# Mutations in a nanobody designed against an OmpR/PhoB-type domain

The starting design was a 117-residue nanobody (VHH) modelled against the strands and adjoining loops of an OmpR/PhoB-type domain-containing protein from Alphaproteobacteria. All structures and binding changes were computed from predicted interfaces, not measured.

Target sequence: MIILAADAVGAVSPQWNQGCDGFPQKLLGFLDLELDVITYRVRRNGRIIHLTPTAFRLLYHLIKNPRRVYSRDELKNAAWPHAVHVGPRTVDVHIGRLRTALNAVGGHNFIRTVRSVGYALAE

Starting nanobody: QLQLVESGGGLVQAGGSLRLSCTASGSTFLMGWFRQGPGKEREFVAVINWSGENTYYVDSVKGRFTISRDNAKNTLYLQMNSLKSEDTAVYYCAANRYYNIGSFDYWGKGTRVTVSS

The two are predicted to dock like this:
Amino acid sequence: MIILAADAVGAVSPQWNQGCDGFPQKLLGFLDLELDVITYRVRRNGRIIHLTPTAFRLLYHLIKNPRRVYSRDELKNAAWPHAVHVGPRTVDVHIGRLRTALNAVGGHNFIRTVRSVGYALAE
Amino acid sequence: QLQLVESGGGLVQAGGSLRLSCTASGSTFLMGWFRQGPGKEREFVAVINWSGENTYYVDSVKGRFTISRDNAKNTLYLQMNSLKSEDTAVYYCAANRYYNIGSFDYWGKGTRVTVSS
């Protein structure tokens, strides 16, 4: 059974991924950057990138809404979900580590800094 | 913004083959093909992610159609073999810059495929 579903802007389209053998339901991606949220695998331009759990959670949150600028508080709450005190400098350090890991395999820098506001995944 | 231009449609005999192309004006993560037959609603045909490691096809085309892409050329392909009259449709290229399972944000104008018996 194919179910037509409206998207967030009211357009009607079929649900294209239902019953898909071999197409992962928890794959996120942006251009050549791919995240498999089941296996915690990250690839950039086909190459595996090893991230710490904190870096993975930061990337996961950023990639869910590309171009959206996330504040340091939003990123803190996403990457450190426990009631642990984390200062904004800690977010900056981990974003820097994430940026370095993503750029080490080459290609365009996707982690944009918006001064005094936060960070975004954008081209 | 992102533009998609299909080509390769035409008239072909049943049992024949045809290759569709779609050139994107920039990079994309997901690309796919949809089609709309005469008097029918638009239906999903196939989808591919950036790496090409993940594909999915509607059951009616499995084993006959192959989706592929060339990221250096920003070009999506659909190889259609063993064509049937029910494959007659306007074929549309669709794309997203990121993974979105609800719908595609960008669409081409379509290319017509007619399969004669």

Residues are numbered sequentially along each chain, not by an antibody scheme. In the starting complex, binder R97 and Y99 in CDR3 formed backbone hydrogen bonds with target L31 and G29, and binder F29 lay against the same segment. CDR2 engaged target E34 and R43, while the nanobody's framework face covered target W16 and F23. Each mutant was compared with its parent sequence, the best design up to that point.

## V47S

V47S was predicted to destabilize binding. Binder V47, on the framework face, had rested against target W16 and F23, and the serine mutant could not be placed reliably. A small polar side chain probably made a poor partner for these aromatic rings. Valine was retained.

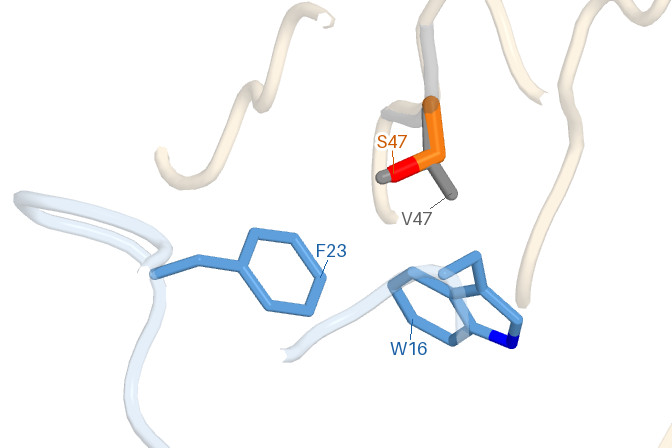
V47S laid onto the parent's pose near target W16 and F23, with the old side chain in gray, the new one in orange and target residues in blue. Each close-up shows one of several predicted models, with close polar atoms joined by dashes; only those that persist from model to model count as bonds in the text.

## F29Y

Following F29Y, the nanobody was predicted to bind more weakly. Binder F29 in CDR1 had contacted target L27, G29, L31 and E34, whereas the mutant had no dependable pose. Tyrosine adds only a hydroxyl, which may have lacked room or a hydrogen-bonding partner at this largely nonpolar site. Phenylalanine was kept.

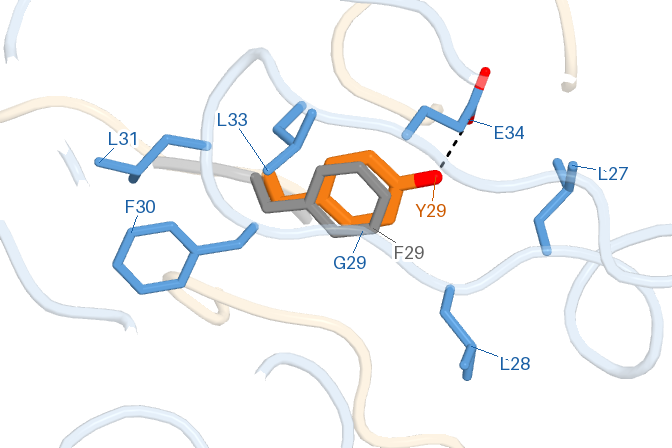
F29Y beside target L27, G29, L31 and E34.

## S51K + S103L

Predicted affinity fell sharply with S51K + S103L. Binder S51 in CDR2 had hydrogen-bonded to target E34, while binder S103 in CDR3 only grazed target D7 and S13. The mutant's placement was uncertain. Lysine may have crowded the E34 site despite its complementary charge, but its effect could not be separated from the leucine's. Neither mutation was kept.

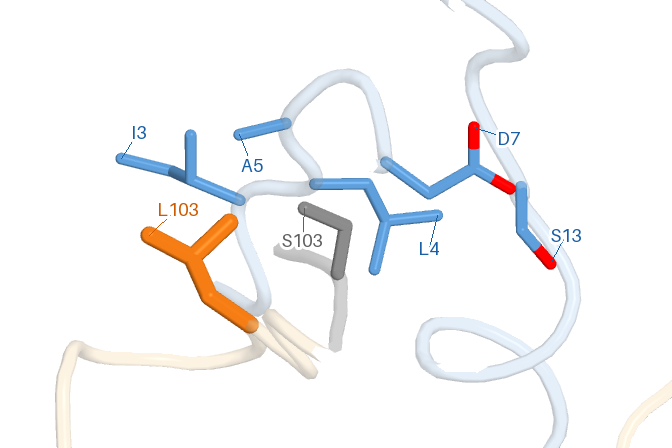
S103L near target L4, D7 and S13.

## S103Q

The S103Q mutant showed better predicted binding and became the parent sequence. The glutamine only brushed target W16, so its own contacts explained little. The pose shifted, however: binder N49 and W50 gained contacts with target E34, and binder E53 no longer sat near that like charge, although binder Y99 lost target F23. The benefit may have come from this resettling of CDR2.

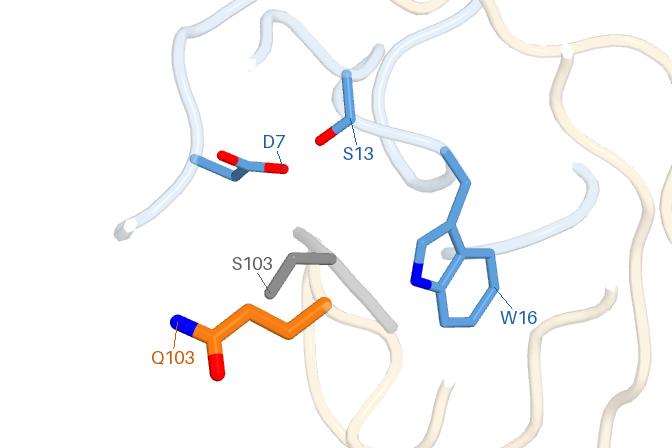
S103Q with target D7, S13 and W16.

## R97V

R97V was strongly destabilizing in the predicted complex and was discarded. Valine preserved this CDR3 position's backbone hydrogen bond and packing with target L31, but could not form the salt bridge to target E123. Binder E53 also moved back near target E34. The loss suggested that the arginine's charge and reach mattered beyond its backbone pairing.

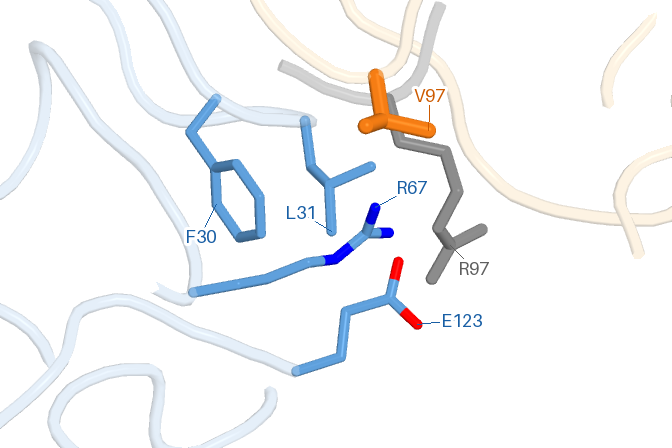
R97V among target F30, L31, R67 and E123.

## N49S + Y99G

With N49S + Y99G, the nanobody was expected to bind more strongly, and both mutations were carried forward. Binder N49 had contacted target L27 and hydrogen-bonded to E34; serine made only marginal contact with them in this model. Binder G99 gave up the tyrosine's packing on target L28 but kept the backbone bond to G29. Binder E53 gained packing against target R43. Smaller side chains may have allowed better seating, although neither mutation was tested alone.

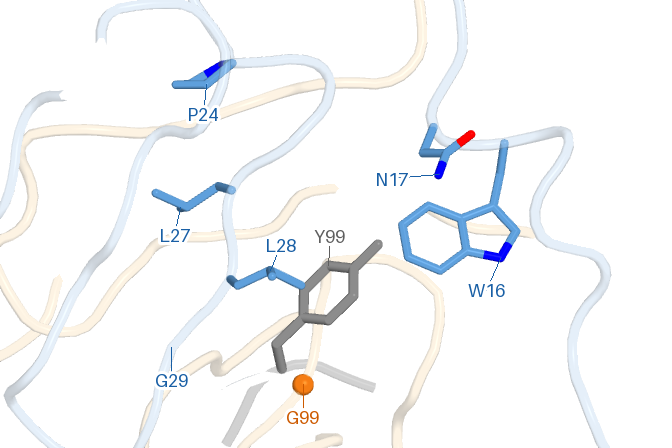
Y99G alongside target P24, L27, L28 and G29.

## Y56F

Computed affinity was essentially flat with Y56F, and the parent sequence stood. Binder Y56, just beyond CDR2, had lain against target G19, C20 and F23; phenylalanine contacted C20, D21, G22 and F23. Either ring could apparently cover this target loop, with little contribution from the hydroxyl.

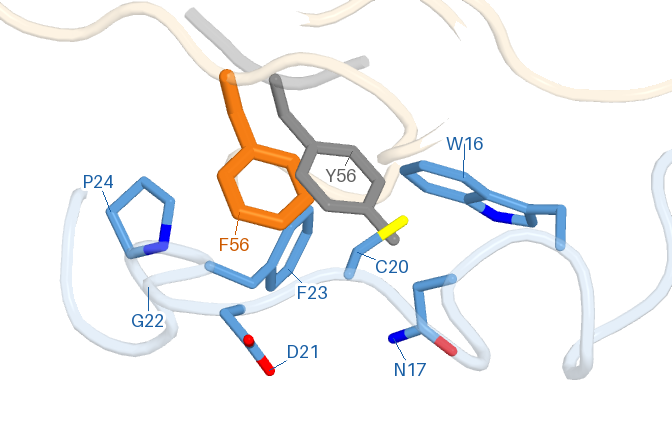
Y56F next to target C20, D21, G22 and F23.

## L30A

The L30A mutant showed improved predicted binding and became the parent sequence. Binder L30 had touched target W16 and F23 in the starting design, but by this stage it made no consistent contact, and neither did alanine. The effect was probably indirect. In the shifted pose, binder I101 gained packing and a backbone hydrogen bond with target L27, and binder F44 reached target F23, while binder N54 and Y56 lost some loop contacts.

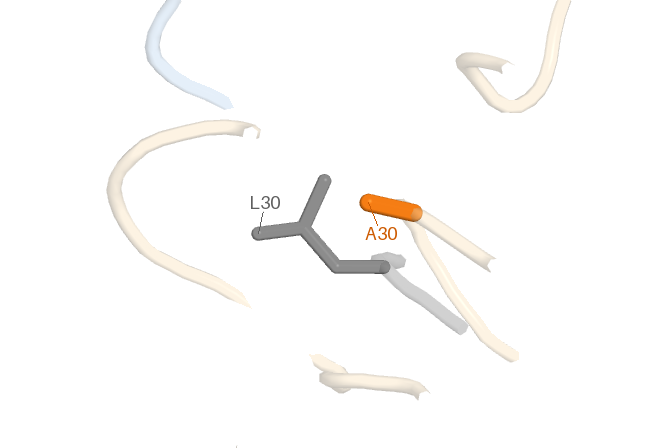
L30A, with no target residue close enough to be drawn.

## F29L

F29L was predicted to be severely destabilizing for binding and was not kept. Leucine still reached target G29 and L31 but lost the phenylalanine's contacts with L27, L28 and E34. Binder S49, which by now hydrogen-bonded to target E34, lost that bond, and binder S51 lost its backbone bond to the same residue. Together with F29Y, this suggested that the site favored a broad, flat and wholly nonpolar ring.

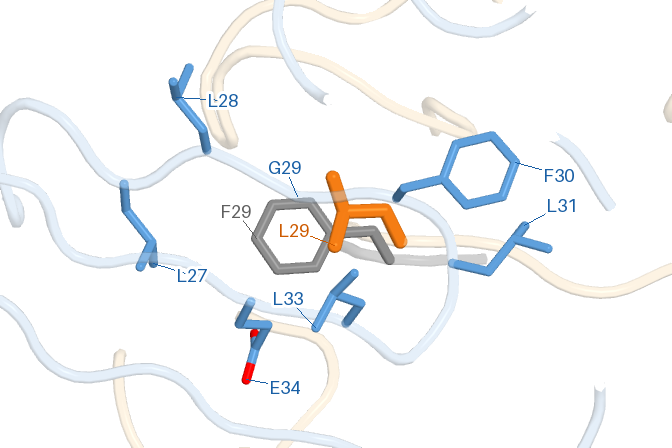
F29L against target L27, L28, G29, L31 and E34.

## W50F

Following W50F, modelled binding was about as strong as before. At this CDR2 position, phenylalanine retained packing with target L31 and D32 and the backbone hydrogen bond to E34, but no longer reached N45. The extra reach of tryptophan appeared to add little. The parent sequence was unchanged.

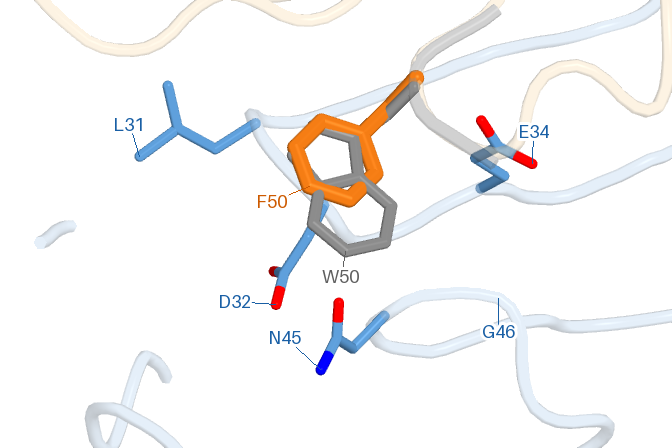
W50F near target L31, D32, E34 and N45.

## I101L

Predicted affinity held level with I101L, so isoleucine stayed. Both isomers at this CDR3 position lay against target P24 and L27. The backbone hydrogen bond moved from target L27 to P24, and binder F44 lost contact with target F23. This nonpolar patch seemed to accept either pattern of branching.

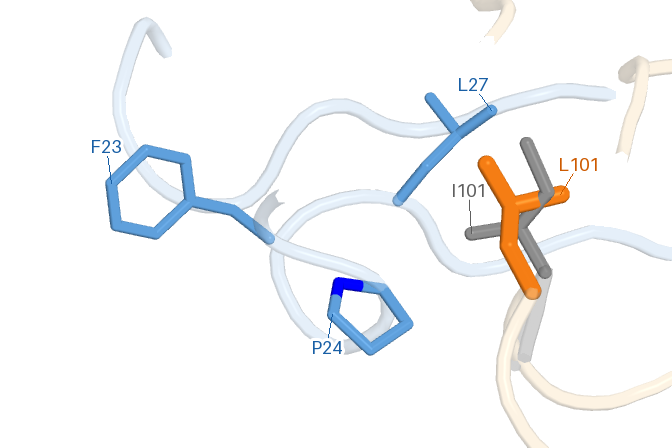
I101L with target F23, P24 and L27.

## G102N

The G102N mutant showed essentially unchanged predicted binding and was not adopted. Binder G102 in CDR3 had only skimmed target W16 and F23, whereas asparagine packed against and hydrogen-bonded to W16 and N17. These bonds may only have repaid the cost of removing polar groups from water.

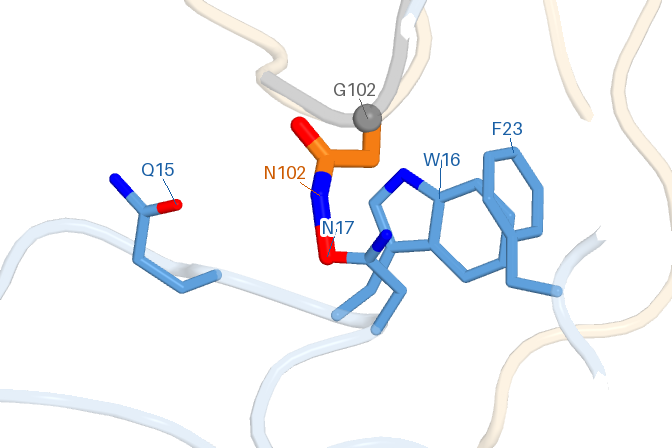
G102N beside target Q15, W16, N17 and F23.

## S51A

S51A was computed to be neutral for binding, and serine was retained. Alanine lost the side-chain hydrogen bond to target E34 but kept the backbone one, while binder Y56 gained contacts with target C20 and D21. Either the hydroxyl contributed little or those gains offset its loss.

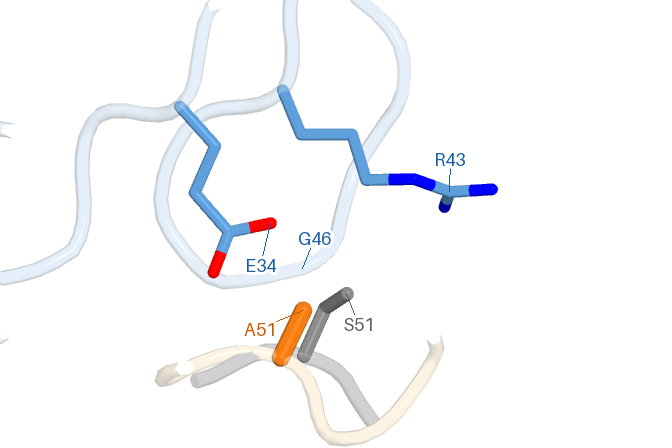
S51A near target E34, R43 and G46.

## S27Y + G99N

After S27Y + G99N, the nanobody was predicted to bind far more weakly, and both mutations were dropped. In CDR1, tyrosine rested on target L31, which serine had scarcely reached. Binder N99 retained the backbone bond to target G29. These contacts did not explain the loss, and it could not be assigned to either mutation.

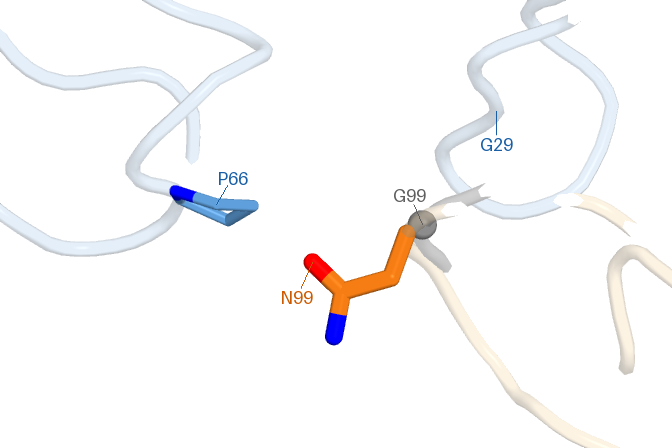
G99N with target G29 and P66.

## I101M

I101M left predicted affinity about where it was and was not carried forward. Methionine kept contact with target L27, while its backbone bond switched to target P24. Binder F44 and F104 lost their contacts with target F23 and W16, respectively. As with leucine, nonpolar contact with target L27 appeared to matter more than exact shape.

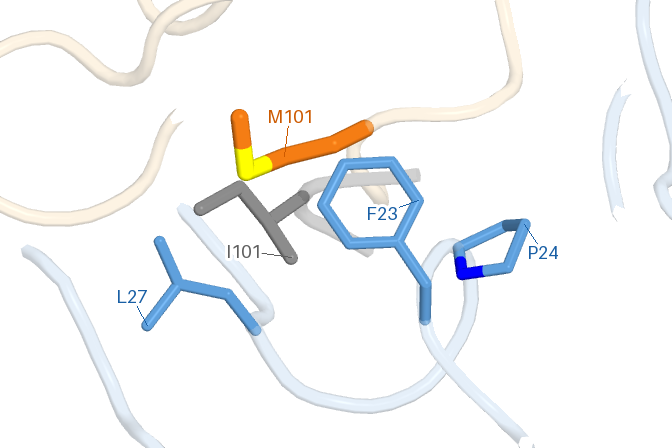
I101M alongside target F23, P24 and L27.

## E53Y

The E53Y mutant showed similar modelled binding, so glutamate remained. Binder E53 in CDR2 had both leaned against target R43 and formed a salt bridge with it; tyrosine kept only the packing. Aromatic rings can interact favorably with arginine, which may have compensated for the lost charge pair.

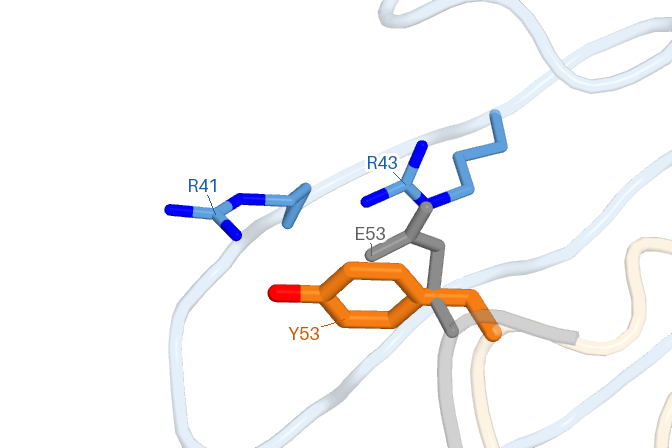
E53Y next to target R41 and R43.

## N100V

N100V was neutral for predicted binding and was not adopted. Binder N100 in CDR3 had lain loosely near target F23 and Q25 through L28, whereas valine settled against L28. The added nonpolar contact was apparently too modest to matter.

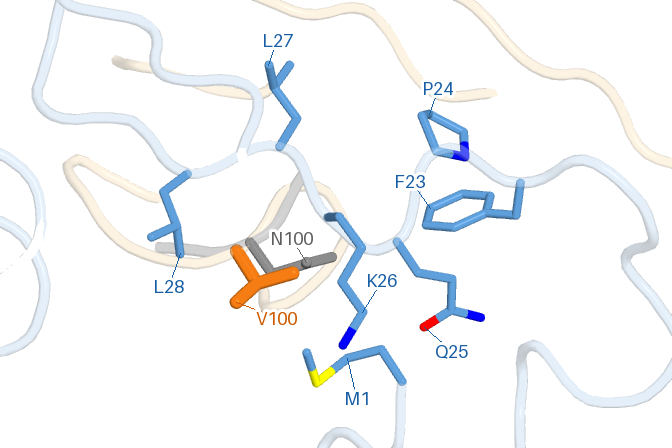
N100V near target F23, Q25, K26, L27 and L28.

## W50F + G102N

Following W50F + G102N, the nanobody was expected to bind about as strongly as the parent sequence, which was retained. Binder F50 again lost target N45 while keeping L31, D32 and E34. Binder N102 now lay against target F23, without the hydrogen bonds it had made as a single mutation. The individually neutral mutations gave no sign of reinforcing each other.

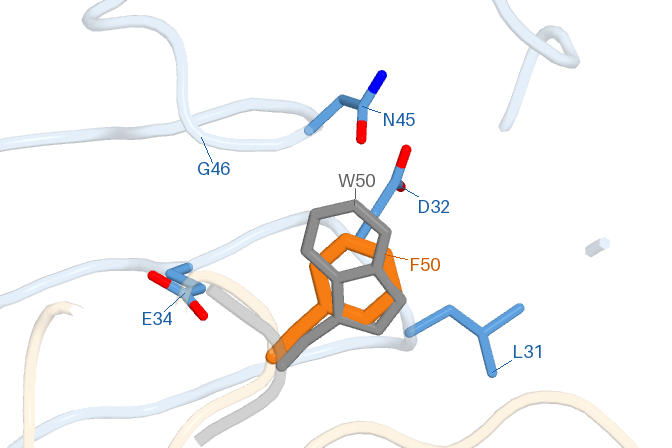
W50F in the double mutant, with target L31, D32, E34 and N45.

## The resulting design and the target's preferences

The best design carried L30A + N49S + Y99G + S103Q. Its predicted binding was far better than that of the starting design, and its interface was modelled with confidence.

Final nanobody: QLQLVESGGGLVQAGGSLRLSCTASGSTFAMGWFRQGPGKEREFVAVISWSGENTYYVDSVKGRFTISRDNAKNTLYLQMNSLKSEDTAVYYCAANRYGNIGQFDYWGKGTRVTVSS

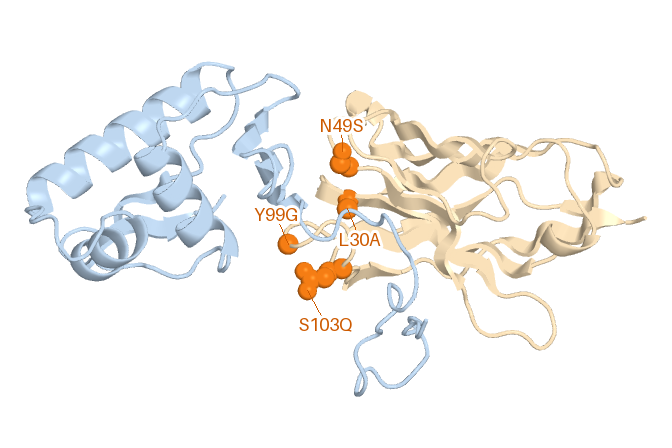
The whole final complex, with the target in pale blue, the binder in pale orange and side chains that differ from the start as orange spheres.

The predictions favored a binder that paired its backbone with target L27, G29 and L31, here through binder I101, G99 and R97. The clearest side-chain preferences were phenylalanine at binder position 29, spanning that same segment, and arginine at 97, reaching target E123. Target W16 and F23 were covered by nonpolar binder residues, including F34, F44, V47 and F104. Binder positions 49 to 51 supplied hydrogen bonds to target E34, with either serine or alanine accepted at 51.

Other binder positions allowed more choice: tryptophan or phenylalanine at 50, glutamate or tyrosine at 53, tyrosine or phenylalanine at 56, and isoleucine, leucine or methionine at 101. Alanine at 30, glutamine at 103 and the combination of serine at 49 with glycine at 99 were favored, probably through the overall seating of the nanobody. Extra contacts at 100 and 102 brought no predicted gain.

The predictions argued against adding a hydroxyl or removing the ring at binder position 29, placing serine at 47, or giving up the salt bridge at 97. S51K + S103L and S27Y + G99N were also strongly disfavored as pairs, with the contribution of each mutation unresolved.